User: The target is an intradiol ring-cleavage dioxygenase domain-containing protein from Pseudomonadota: MAGLAVTVAAAALPLSARAGSSLPGHASPAVAAERGRGLAKPAACTPGTLAQTEGPYYTPSTPRRANLREPDSRGEPLILRGLVLTPDCRPLSGAVIDLWHCDERGRYDNEGFRYRGHQVADGAGAFRFETIRPGRYAGRTPHFHVKVQGGTTARLTTQLYFPDLPRNNAGDAIYRDELLLHLRREDDTWQARRRLESPLHETAVAAHRAPHHDGEDGR

The starting nanobody, numbered sequentially along its chain, is: EVQLLESGGGLVQPGGSLRLSCAASGRTFSKSVMAWFRQAPGKERELVSEINYKGYTNYADSVKGRFTISRDNSKNTLYLQMNSLKPEDTAVYYCNALLFGPTDVSSYWGQGTLVTVSS

The two are predicted to dock like this:
């Protein structure tokens, strides 16, 4: 009960403690907060994003589009945002992020491109998709599939999971805590956030370590 | 391994039309996502339009309704029909091919063709 931060924090503690923005009945600075996606500076550089299997339903050469919903889309609206980083936590401008997932009932479109698309990260490494929360497929917890690659990095293939589904997650043999989205509900829409580190290519068999990135001068 | 050669740029008055072409060689044209980008002086390169192998298209808002992307697989050629041209459309236009291979995504660029729209 004491860990009922919900109750204590739910003493309607104004989220204005969040940098003094976003207040009930106030004009939300959500647009400004979106611009402040300068979240590109992660608090700690991590070793890298875990890879996971592509699974059986990837379709390459997806349309470039941010909004994956169509007029007849159902399911809960969600905006996925994130940053693509090099392994040393620097923004990876120009990275291709390719996203696919099933519909709200767990069905994949293998004939067309429903809920499939790619984006190219901006100068801050930022990317954005408008989509839905996917349903369950064949014993899998709801998840996104993603592929990410920068111009000088290897392509990462992995999956991203929802933190508010602990029982579903626990029942999924592939699920990993390290691949959770940061999830919040704002303005009747889910906001999901994630950092993705694209791995470096490995070179030379004799040395598994890649050459260092800070090369010498032209001599 | 993919070579892209743009053509069709030139000088045109506002309200005029141009058709850009991009000849692709090397890899199978139909396996790529083809796109046109443009770069105006002092600005970052921006996507104008894209078309994938099944004909799904996408357009920048600034050109929607005026520009039409298409492809001819028999000639391995990408096109951009530009109508109702405005001075703001003045830029170097680049052909781009994005290949989603089994292990990597590869991006190939042409050298660009200049479009000048002057009043």

Expert: Every structure and effect on binding here comes from prediction, not measurement.

User: What happens with E50H and N58D in the binder's CDR2? Both original residues hydrogen-bond to the backbone of target R64.

Expert: The pair is predicted to destabilize the complex severely. No reliable binding mode emerges, possibly because the hold on R64 is disturbed at two points.

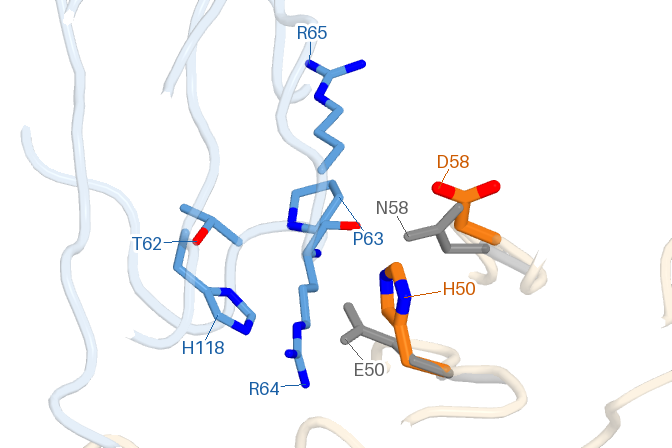
E50H and N58D overlaid on the earlier pose near target P63 and R64, with old side chains gray, new ones orange and target residues blue. Dashes in these pictures mark polar contacts in a single prediction; the discussion ignores those that don't recur across predictions.

User: What about V33T, P102S and D104N? V33 rests on target S61, the P102 backbone bonds to target R155, and D104 lies against target Q149.

Expert: These are predicted to be very damaging, and the binder's placement becomes uncertain. Losing proline's rigidity or a negative charge near R155 could matter, but the effects cannot be separated.

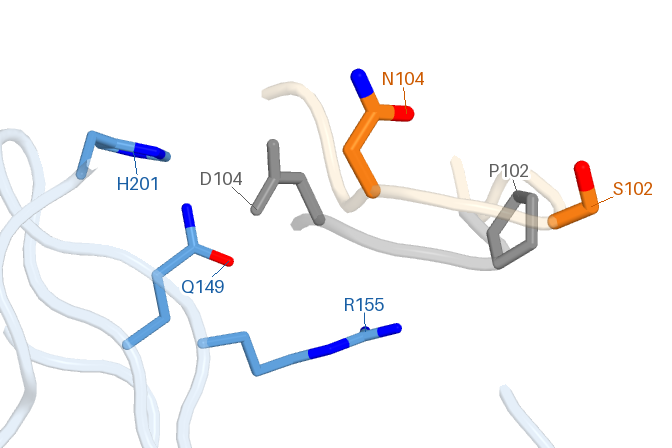
D104N and P102S overlaid on the earlier pose near target Q149 and R155.

User: Y56 lies against target P63 and F113. How does Y56W fare with N58Q, at the R64 contact?

Expert: This mutant is predicted to destabilize the complex. It has no dependable pose; both side chains grow and may crowd the target loop.

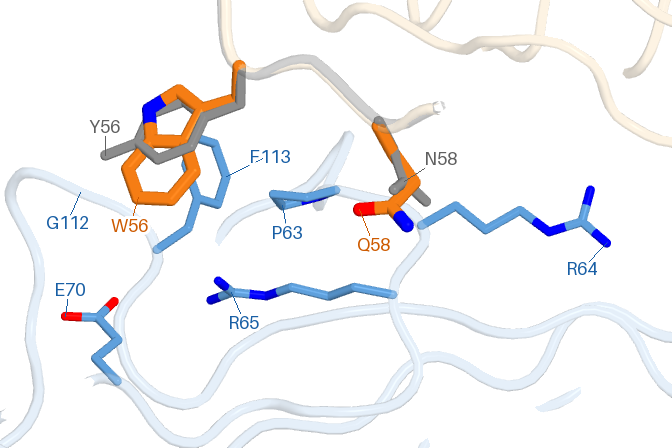
Y56W and N58Q overlaid on the earlier pose near target P63, R64 and F113.

User: And N58E with P102L, changing the residues that bond to target R64 and R155?

Expert: The pair is predicted to be highly damaging, leaving the pose unresolved. A negative charge near an arginine is evidently no guarantee, though the lost proline could equally be responsible.

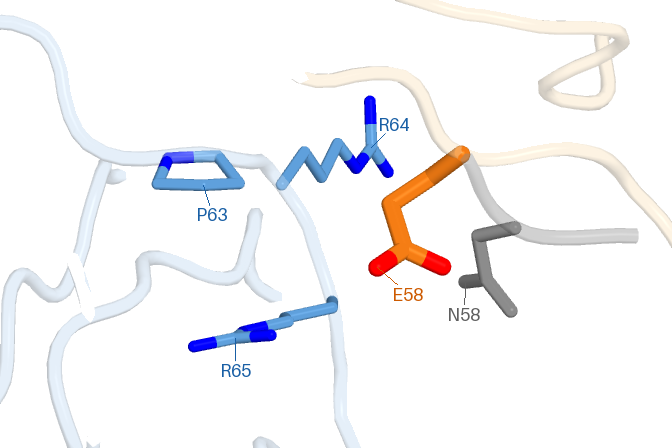
N58E near target P63, R64 and R65.

User: Consider Y56S, G101I and D104S. The old residues touch target P63 and F113, R155, and Q149, respectively.

Expert: A large destabilization of the complex is predicted, with no trustworthy pose. Serine cannot cover the surface an aromatic ring does, and isoleucine may strain the CDR3 turn.

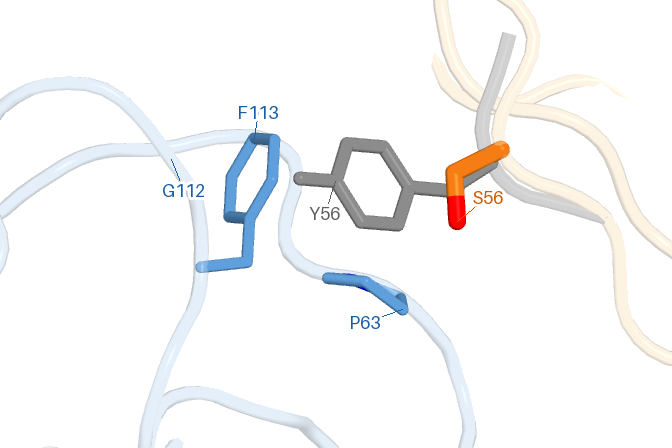
Y56S overlaid on the earlier pose near target P63 and F113.

User: What of K31R with N58V? K31, in CDR1, only grazes target S61, while N58 bonds to target R64.

Expert: Together they are predicted to be advantageous, making this the best design so far. The binder shifts, the R31 backbone hydrogen-bonds to S61, and V58 just brushes target P63 and R64. The N58 bond thus seems dispensable, though either substitution could supply the gain.

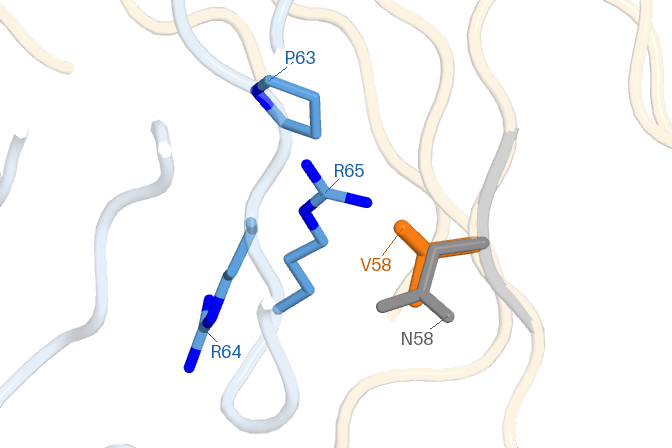
N58V near target P63 and R64, with the old binder overlaid on the new pose.

User: On that design, what do P102D and V105Y do? These CDR3 residues bond through their backbones to target R155 and Q149, respectively.

Expert: They are predicted to stabilize the complex, and both carry forward. The backbone bonds persist, while Y105 spreads over target V96, D98, K147, Q149 and R155 and hydrogen-bonds to D98. Its ring and hydroxyl plausibly suit this partly polar strand surface. As the pose shifts, binder R31 reaches target P60 and binder S32 bonds to target S61, while binder K54 and F100 lose target E111 and V96, respectively.

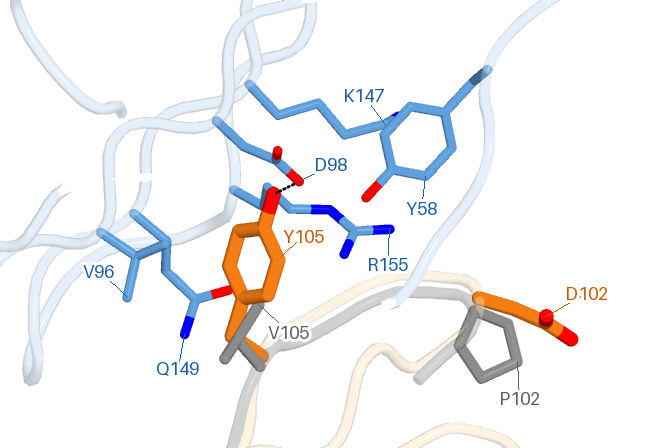
V105Y and P102D near target V96, D98, K147, Q149 and R155.

User: How about R31I, G101D and T103L? R31 rests on target P60, the G101 backbone bonds to target R155, and T103 skims target Q149 and R155.

Expert: The prediction is severely damaging. No credible pose remains, so contacts cannot show which substitution is responsible.

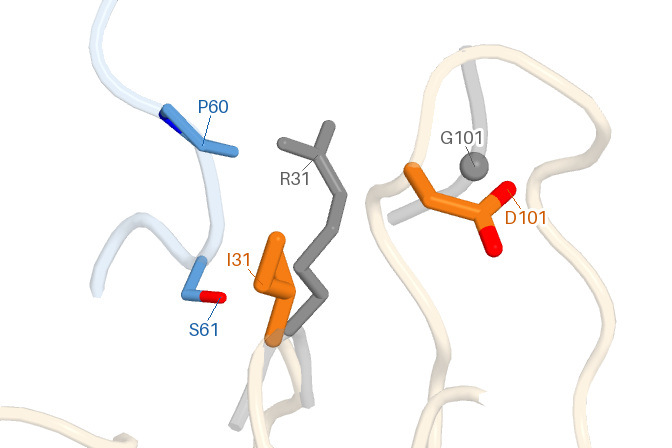
R31I and G101D overlaid on the earlier pose near target P60 and S61.

User: And the conservative pair S32T and T103S? The S32 backbone bonds to target S61, and T103 has only those faint contacts.

Expert: This mutant is predicted to destabilize the complex. T32 loses the bond, while S103 stays as peripheral as threonine. The added methyl at 32 may unsettle CDR1.

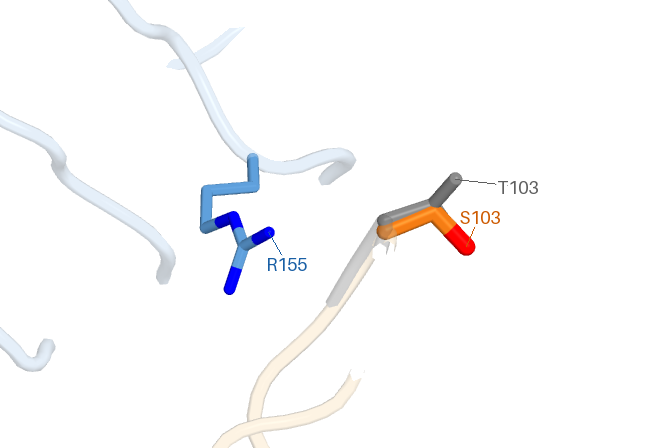
T103S near target R155.

User: Suppose R31K and Y105V restore two starting residues, replacing those on target P60 and the strand surface around D98.

Expert: That reversal is predicted to be damaging. In a shifted pose, V105 keeps only target Q149 and R155. Binder K31 bonds to target S61 in place of S32, and binder K54 regains target E111. The lost tyrosine contacts are the likeliest cost, although position 31 changes too.

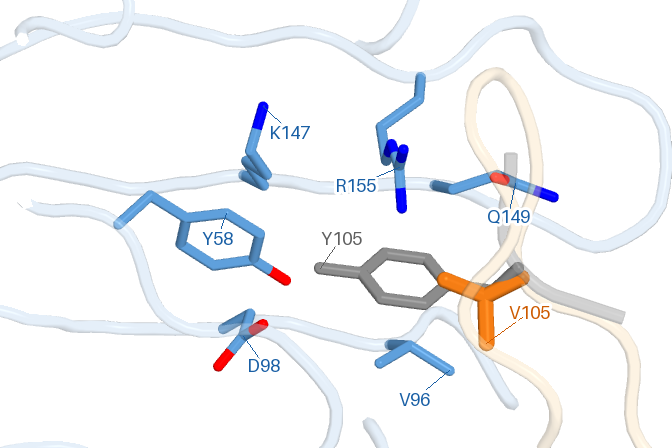
Y105V near target V96, D98, K147, Q149 and R155.

User: What about G101P with T103S? G101 bonds to target R155, which T103 hardly reaches.

Expert: They are predicted to destabilize the complex greatly, and no clear pose forms. Proline restricts the backbone, perhaps in a way this loop sequence cannot accommodate.

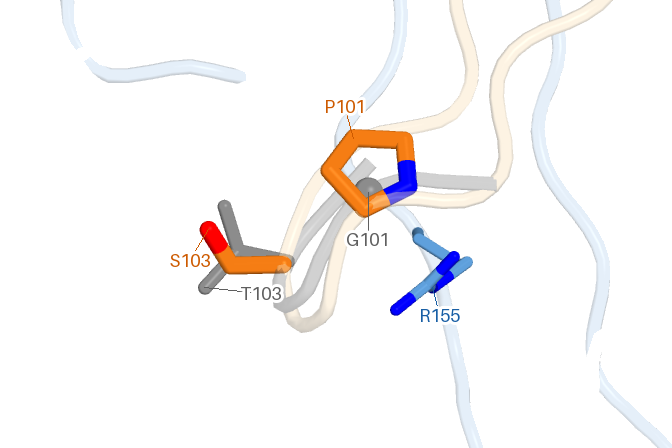
G101P and T103S overlaid on the earlier pose near target R155.

User: Take N52A and V58I. N52 bonds to the backbone of target S61 and lies against target F113; V58 grazes target R64.

Expert: The pair is predicted to be very damaging. The binder moves, A52 barely reaches S61, and binder S32 loses its bond there too. I58 gains target P63, but that probably cannot replace the asparagine's anchoring.

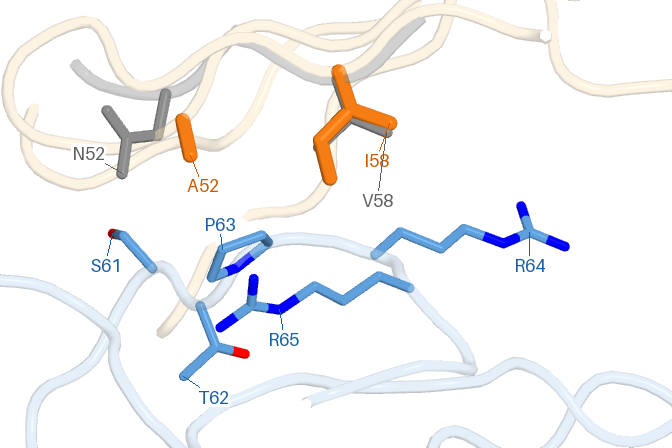
N52A and V58I near target S61, P63 and R64, with the old binder overlaid on the new pose.

User: What if G101P and T103S come with D102P? The D102 backbone, like that of G101, bonds to target R155.

Expert: This trio is predicted to stabilize the complex and becomes the best design so far. In the shifted pose, P101 nestles against target Y58, K147 and R155, and the S103 backbone bonds to R155. Binder D104 gains a salt bridge to R155 and a hydrogen bond to target Q149, and binder Y105 bonds to target Y58, though binder S32 loses its bond to S61.

Only D102P separates this from the earlier G101P and T103S mutant. Since P102 scarcely touches the target, it probably works by shaping the loop.

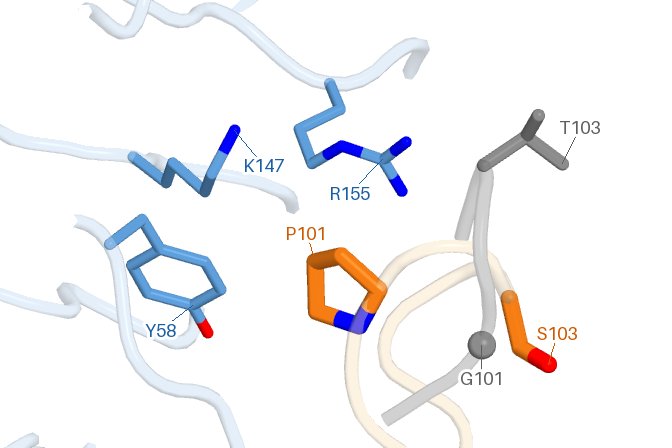
G101P and T103S near target Y58, K147 and R155, with the old binder overlaid on the new pose.

User: Binder V58 now has no consistent target contact. What does V58A do alone?

Expert: It is predicted to be advantageous and carries forward. A58 makes no lasting contact either, but the pose adjusts and binder Y53 gains target P60. A smaller side chain may let CDR2 settle, though the contacts do not establish this.

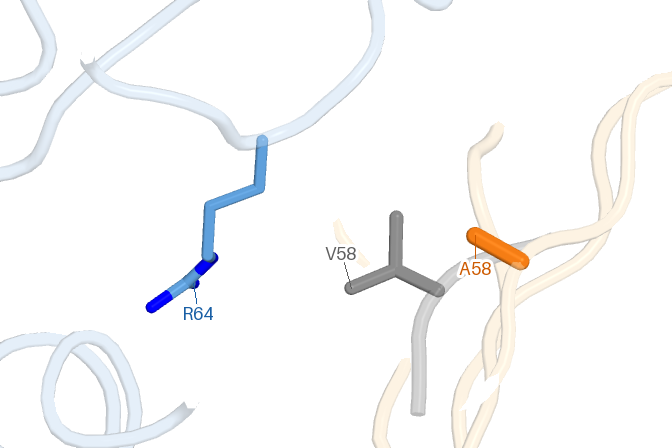
V58A near target R64.

User: And F100Y with Y105I? F100 sits against target P60, S61, T62 and H118; Y105 covers the strand surface and bonds to target Y58 and D98.

Expert: The complex is predicted to be strongly destabilized, with no reliable pose. Isoleucine cannot make tyrosine's side-chain hydrogen bonds, and an added hydroxyl at 100 may not fit.

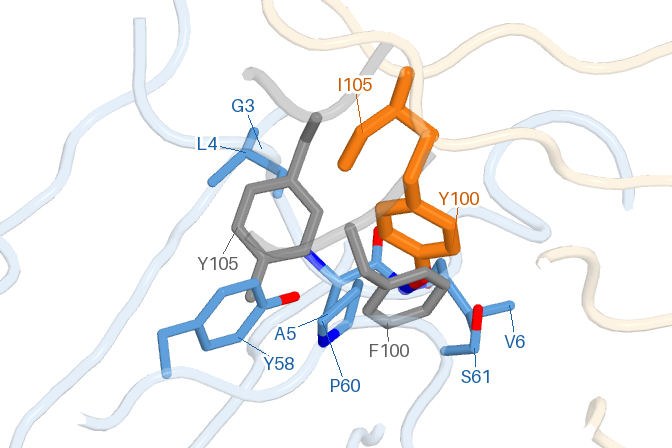
Y105I and F100Y near target Y58, P60 and S61.

User: How do Y53L and P102I fare? Y53 lies on target P60 and S61, while P102 only brushes target R155.

Expert: They are predicted to be highly damaging, leaving the placement uncertain. Lost aromatic packing, a looser CDR3 or both could explain it.

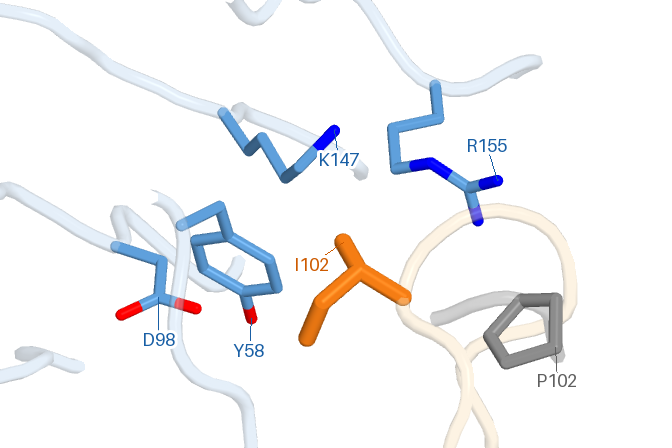
P102I overlaid on the earlier pose near target Y58, K147 and R155.

User: What about F100R and D104W? F100 contacts target P60 through T62 and H118, and D104 pairs with target Q149 and R155.

Expert: This mutant is predicted to destabilize the complex severely, and no convincing pose appears. It puts a charge at a packing site and removes the salt-bridging acid, either of which could be costly.

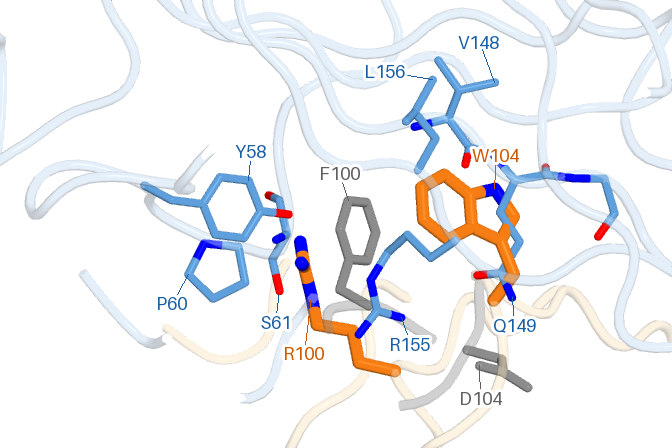
D104W and F100R overlaid on the earlier pose near target P60, S61, Q149 and R155.

User: Which design is best overall, and what does this target want from a binder?

Expert: The V58A mutant ranks best, with a confidently modelled interface and a large predicted gain over the start. It carries K31R, N58A, G101P, T103S and V105Y: EVQLLESGGGLVQPGGSLRLSCAASGRTFSRSVMAWFRQAPGKERELVSEINYKGYTAYADSVKGRFTISRDNSKNTLYLQMNSLKPEDTAVYYCNALLFPPSDYSSYWGQGTLVTVSS

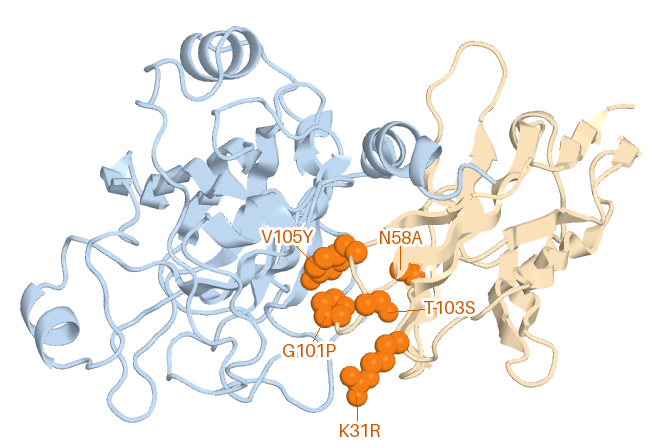
The final complex, with the target pale blue, the binder pale orange and side chains that differ from the start as orange spheres.

The predictions favor gripping two target regions. At the loop from P60 to R64, with nearby F113 and H118, they favor aromatic packing from binder Y53, Y56 and F100, and hydrogen bonds to the target backbone from binder E50 and N52. Binder R31 adds contacts at P60 and S61, and position 58 does best with a small side chain.

Around target D98, K147, Q149 and R155, they favor tyrosine at binder 105 for packing and hydrogen bonding, aspartate at 104 to pair with R155, and a loop made of P101, P102 and S103.

They disfavor P101 beside D102, and mutants that replace the interface aromatics, N52 or D104, or put an acidic or longer side chain at binder 58. Most of those warnings come from combined substitutions, so they are less certain for any single position.